Scientist: The target is an ArsR/SmtB family metalloregulator transcription factor from Actinomycetes: MQGLASPARIHILACLLQSPCPVGELTEDLTLGQPTVSHHLRLLRHVGLVTGRRARRDGRSVVYALHDAHVAALLQQVLAHVHHGDRA

The starting design is an 80-residue minibinder: SPSISAAELRRFERRMRILRRIQLRNIANYNPDDDPFAPDPNAPAGPGADAEKAEMLAFVIDLMRELTEVFMRQAAAAQQ

The predicted pose of the binder on its target:
């Protein structure tokens, strides 16, 4: 396995490419611990790939999304053939 | 089946260069005082700004490598 939880950050980005989501849904989808997912999200946010916004209703959950359309376009390009193979 | 064109490769390389430039700028300008997700300032032995920047740089290097590897695997598979 490359990098143990490899490539956890690619999987996080792939999930966010499909829709914005809170950290709890990411942990369930990826079968990863929340501290691991939160750590990756913090770093992804710092380097400009992801943004986080608190949910308006309760203020407790943070909804994560890709930072902008440039990030989304790159990920669409990188992951296009993976989705093609997965849907065969 | 889809294949990776020379134009797609050049676009990938350009997008990666732009992304890397933005990431390096964010790392250089990182200030934990402005980060709403920074560790609790009252917590013992929090990393300093230089340690955070070093972690972010290592993160970017690994991420760029991983994105390139995924893209190149797709290019190789499309050629078969």
């Amino acid at each position: 396995m490359q990098g143990l939880a490899s490539p956890a950050r690619i999987h996080i980005l792939a999930c966010l490419l499909q829709s914005p989501c809170p950290v709890g849904e990411l942990t369930e989808d990826l079968t990863l611990g929340q501290p691991t997912v939160s750590h990756h999200l913090r770093l992804l946010r710092h380097v400009g790939l992801v943004t986080g916004r608190r949910a308006r209703r309760d203020g407790r959950s943070v909804v994560y999304a890709l930072h902008d359309a440039h990030v989304a376009a790159l990920l669409q390009q990188v992951l296009a053939h993976v989705h093609h193979g997965d849907r065969a | 089946s889809p294949s990776i064109s020379a134009a797609e490769l050049r676009r990938f390389e350009r997008r990666m260069r732009i992304l890397r430039r933005i990431q390096l700028r964010n790392i250089a300008n990182y200030n934990p005082d402005d980060d709403p997700f920074a560790p609790d300032p009252n917590a013992p032995a929090g990393p300093g700004a230089d340690a955070e920047k070093a972690e972010m740089l290592a993160f970017v290097i690994d991420l760029m490598r991983e994105l390139t590897e995924v893209f190149m695997r797709q290019a190789a598979a499309a050629q078969q």

Where does it sit?

Colleague: Its two helices cover a largely hydrophobic surface including target I10, V47, L49, L74 and V78, while the loop between them runs past target R45 and H46. The structures, and every verdict on binding, are computed rather than measured.

Scientist: Taking the start as our baseline, how would you categorise the binder variant F71L+Q74E?

Colleague: As affinity-reducing, by prediction. In helix 2, the smaller L71 keeps target V78 but loses Q77. Binder Q74 hydrogen-bonds to the backbone of target V78 and H81; glutamate, which cannot donate such bonds, only grazes them.

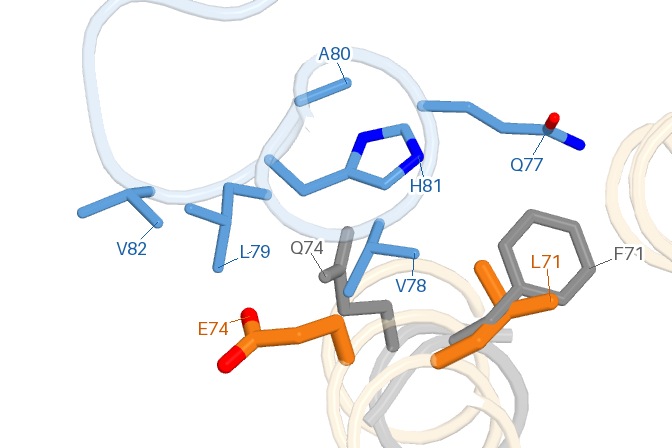
F71L and Q74E near target Q77, V78 and H81, with old side chains gray, new ones orange and target residues blue. Dashes in these pictures mark polar contacts in a single prediction; the text goes by what most predictions agree on, which may be fewer bonds.

Scientist: Would F37L+F59D strengthen the grip?

Colleague: No, the predicted grip is far weaker. Binder F59, in helix 2, nestles among target R9, L43, L44 and V47; aspartate retains only L43, and its charge probably suits this greasy patch poorly. In the loop, L37 loses phenylalanine's contacts with target R45 and V62.

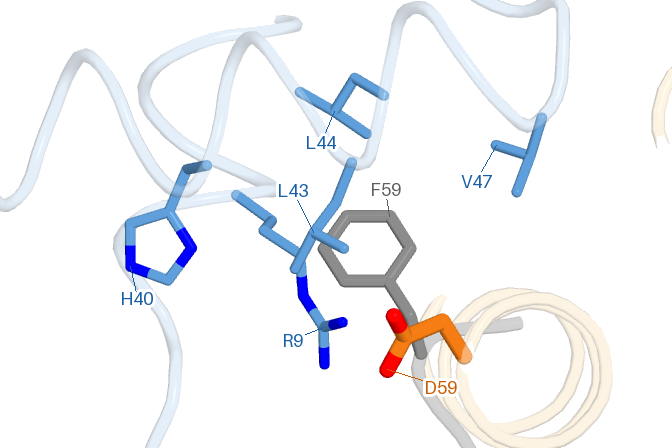
F59D beside target R9, L43, L44 and V47.

Scientist: How would a binder carrying F12D+V70Y fare?

Colleague: Likely far worse, with no reliable pose to inspect. In the baseline, F12 in helix 1 covers target L74 and V78, and binder V70 also meets V78. Burying a charge or crowding in a tyrosine could each be responsible.

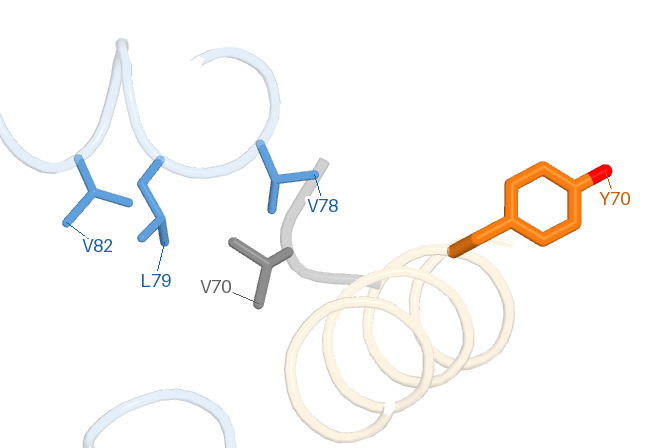
V70Y, laid onto the earlier pose, near target V78, L79 and V82.

Scientist: Is E52L+L63F likely to hurt the interaction?

Colleague: Yes, it likely does. Binder position 52, in helix 2, trades a salt bridge with target R42 for contact with H46. F63 keeps target R9 and L49 and adds I10 and L13, so touching more residues need not mean fitting better.

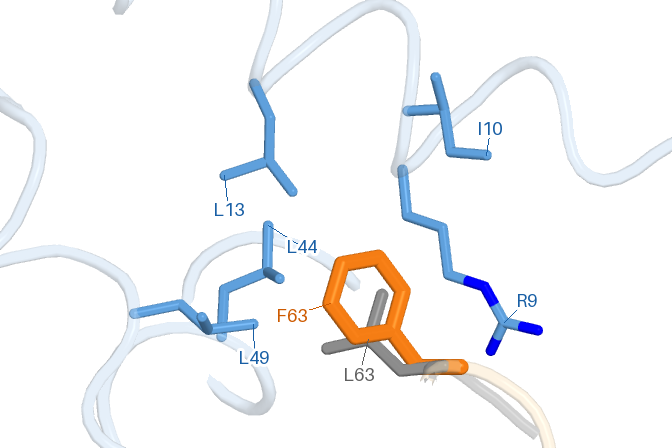
L63F among target R9, I10, L13 and L49.

Scientist: How does Q23R+R65Q classify?

Colleague: Its predicted effect is affinity-reducing. R23, in helix 1, gains hydrogen bonds to the backbone of target V47 and G48, while binder position 65 makes no lasting contact either way. Losses elsewhere, at target H70 and H81, may offset the gain.

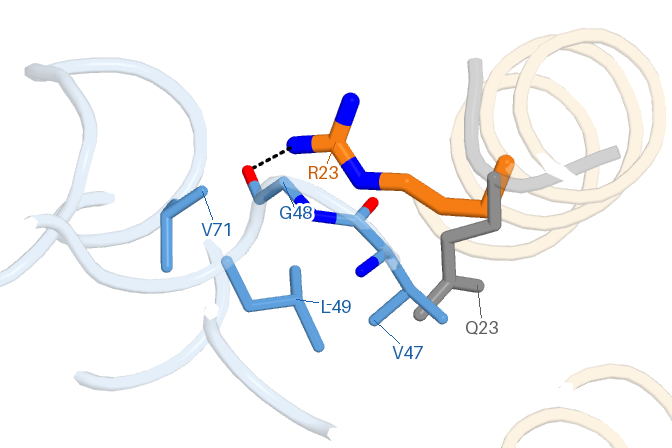
Q23R beside target V47, G48 and L49.

Scientist: Does E52N+L67Q tighten the hold?

Colleague: No, the modelled hold is much weaker, and the placement uncertain. Asparagine cannot form the salt bridge to target R42, and glutamine puts a polar group where binder L67, in helix 2, meets the hydrophobic target I10.

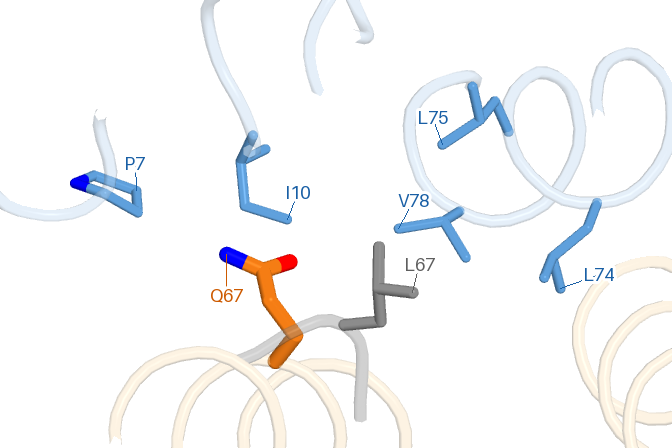
L67Q, laid onto the earlier pose, near target I10, L75 and V78.

Scientist: Where would E8N+Y30Q stand against the baseline?

Colleague: Likely far below it, without a trustworthy pose. Binder E8, in helix 1, has a backbone hydrogen bond with target Q77, and the loop's Y30 rests against target H46. Losing that ring may matter, but the changes cannot be separated.

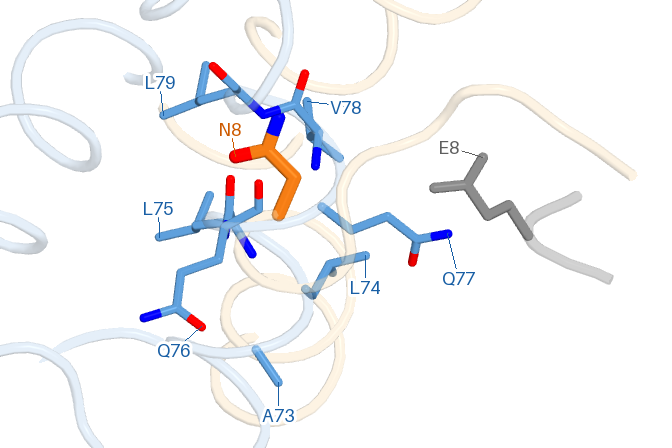
E8N, laid onto the earlier pose, near target Q77 and V78.

Scientist: Would E8T+L67A do harm?

Colleague: Yes, severe harm is predicted, and again no pose is dependable. Alanine may be too short to reach target I10 as leucine does, and threonine is less comfortable in a helix than glutamate.

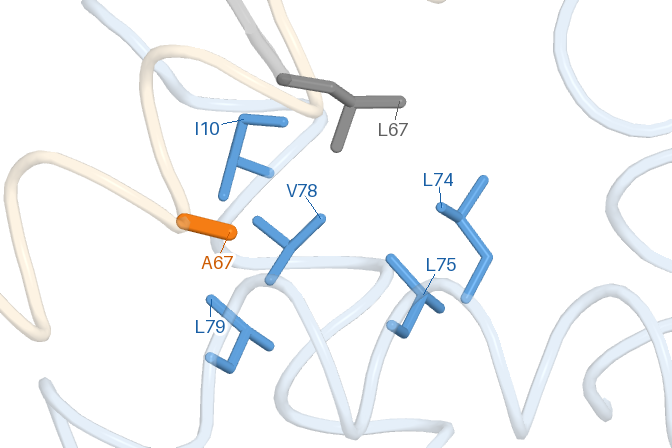
L67A, laid onto the earlier pose, near target I10, L74 and V78.

Scientist: Which category fits A43L+E52M?

Colleague: Affinity-enhancing, as computed. Flexible M52 gives up the salt bridge with target R42 and lies against H46, while binder F37 picks up R42. The loop's position 43 has no stable contact before or after. Leucine at 52 also reached H46, so contacts alone don't explain the gain. This becomes the baseline.

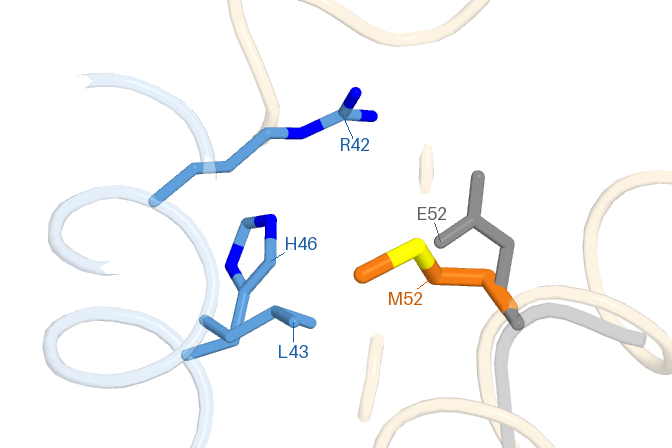
E52M beside target R42, L43 and H46.

Scientist: Would E8N+A38T firm up binding?

Colleague: No, predicted binding falls sharply, with no credible pose. The loop's A38 only brushes target R42. Asparagine at binder position 8 again accompanies a large loss, perhaps by destabilising helix 1, though it never appears alone.

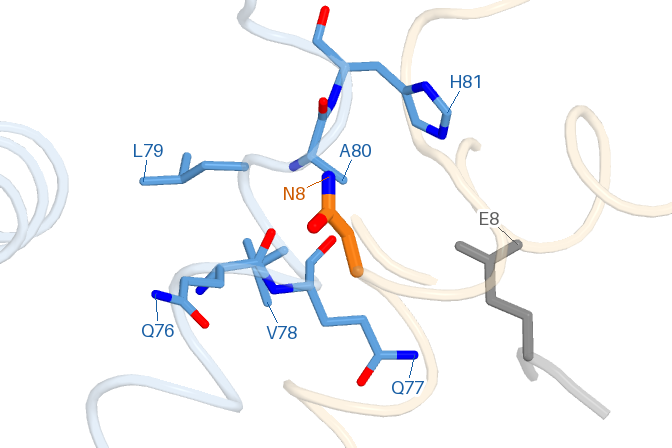
E8N, laid onto the earlier pose, near target Q76, Q77 and V78.

Scientist: Were the binder to carry E66D+Q74G, how would it compare?

Colleague: Likely better. In helix 2, the shorter D66 keeps the salt bridge with target R9 and contact with P7 and I10. G74 largely lets go of target H81 and V82. Elsewhere, binder N26 gains a hydrogen bond to the backbone of target H46, so the benefit may be indirect. Both changes carry forward.

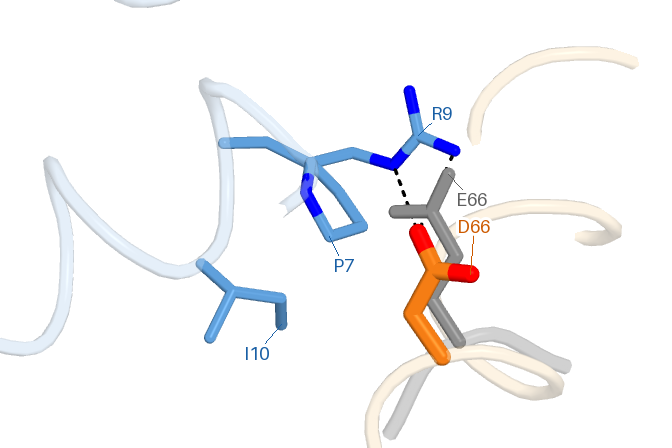
E66D beside target P7, R9 and I10.

Scientist: Is F37L+D40E likely to cost anything?

Colleague: No, it should help. In the loop, D40 has no lasting contact, whereas the longer E40 forms salt bridges with target R42 and R45. L37 keeps target R45 and V62, adding G52 and a backbone hydrogen bond with R54. F37L lost its contacts alongside F59D, so context seems to matter. This is the new baseline.

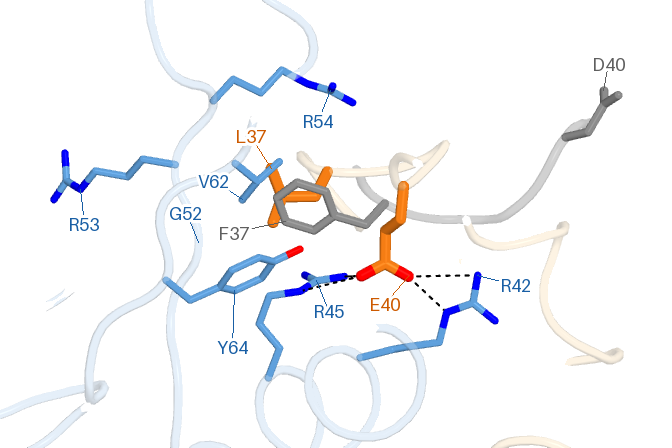
F37L and D40E near target R42, R45, G52, R54 and V62.

Scientist: How would you class D35T+E40D?

Colleague: Strongly affinity-reducing in the prediction, with a different pose. The loop's D35 bridges to target R45; T35 instead pairs backbone to backbone with R54. Binder D40 bridges only to target R42. Losing both charge pairings with R45 plausibly unmoors the loop.

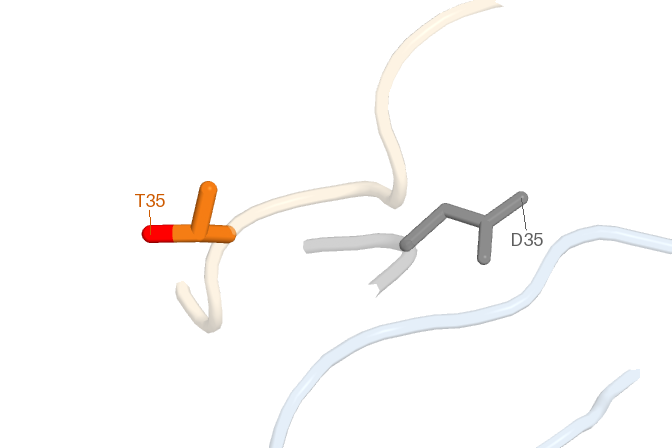
D35T, with the old binder laid onto the new pose and no target residue near enough to draw.

Scientist: Would I18R+Y30F improve the grip?

Colleague: No, predicted binding stays roughly level, so the baseline stands. R18, in helix 1, meets target H70 as isoleucine does. F30 still rests against target H46, suggesting the tyrosine hydroxyl is dispensable.

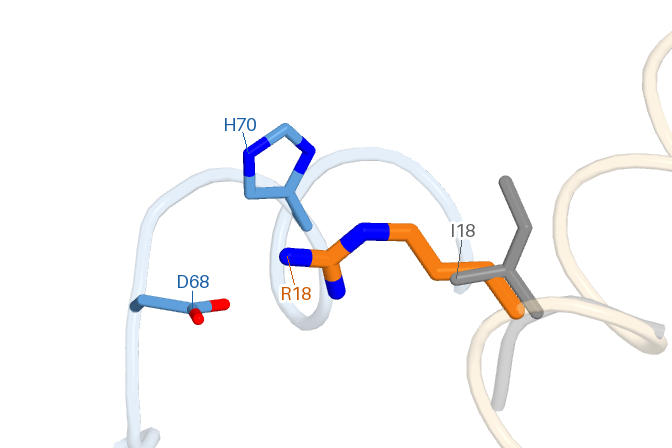
I18R near target D68 and H70.

Scientist: How would R11I+R73A fare?

Colleague: Likely on par with the baseline, which stays. Both binder positions are peripheral: 11 skims target Q77 either way, and A73 loses only a glancing contact with target A5.

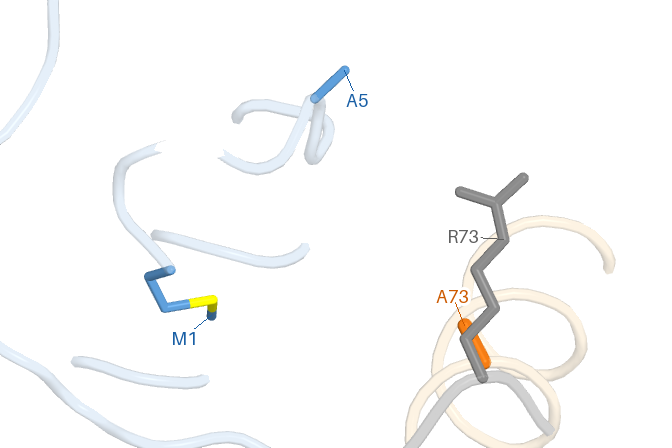
R73A near target M1 and A5.

Scientist: Might Q23L+L37D hurt?

Colleague: Yes, it probably does. L23 meets target V47 and L49 as glutamine does. D37 abandons target G52, R54 and V62 for R42 and a salt bridge with R45. Meanwhile binder D35 loses its bridge to R45, and E40 its bridge to R42, so the acids may be competing.

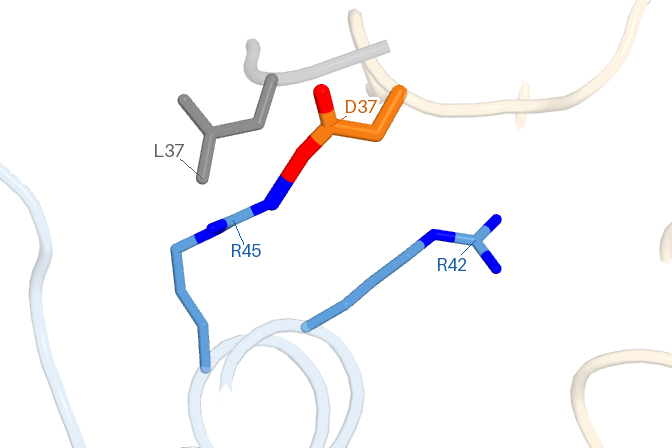
L37D near target R42 and R45, with the old binder laid onto the new pose.

Scientist: What category does E8D+L43G take?

Colleague: Affinity-reducing, by the model. D8 keeps the backbone hydrogen bond with target Q77. Binder L43 by now touches target S38 and R42; glycine loses both and may loosen the loop.

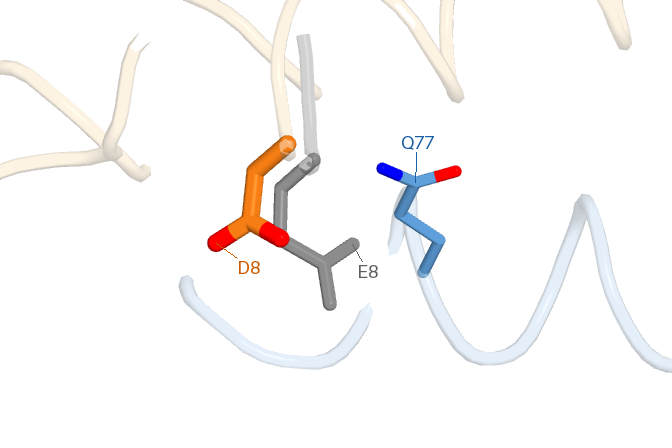
E8D beside target Q77.

Scientist: Would R15F+L43Y strengthen binding?

Colleague: No, it is expected to weaken it. Binder R15, in helix 1, lies along target H70, A73 and L74 and hydrogen-bonds to Q77. Phenylalanine touches only L74 and Q77, without that bond, and binder F12 and M16 lose L74. Y43's new hydrogen bond with target H39 apparently doesn't compensate.

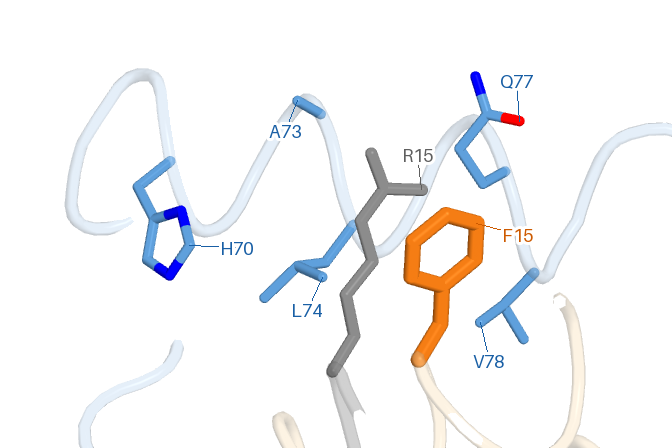
R15F among target H70, A73, L74 and Q77.

Scientist: Which design comes out best overall?

Colleague: The one carrying F37L+D40E+A43L+E52M+E66D+Q74G, predicted to bind far better than the start, with a confidently modelled interface: SPSISAAELRRFERRMRILRRIQLRNIANYNPDDDPLAPEPNLPAGPGADAMKAEMLAFVIDLMRDLTEVFMRGAAAAQQ

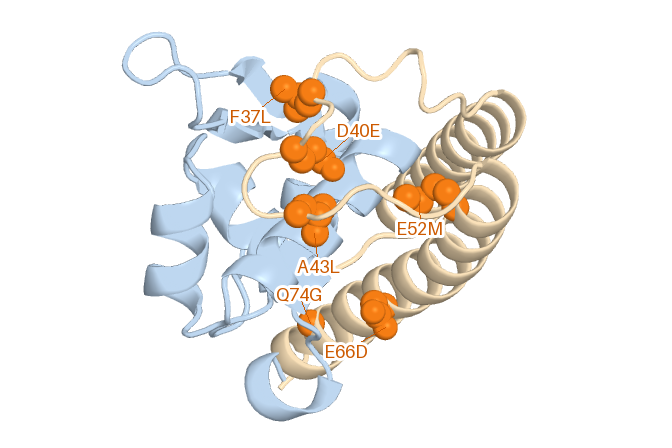
The final complex, with the target pale blue, the binder pale orange and changed side chains as orange spheres.

Scientist: So what does this target want from a binder?

Colleague: Since the changes come in pairs, single positions are inferences. The predictions favor hydrophobic side chains at binder F12, F59, L63, L67, V70 and F71, covering target I10, L43, V47, L49, L74 and V78. They favor arginine at binder 15 for target Q77, an aromatic ring at 30 and methionine at 52 for target H46, and aspartate at 66 for target R9. In the loop, they favor D35 and the long E40 facing target R45 and R42, with leucines at 37 and 43.

Binder positions 11, 18 and 73 look tolerant. The predictions argue against polar, smaller or bulkier replacements in the hydrophobic patch, another acid at 37, and replacing binder E8, although its backbone contact doesn't explain why.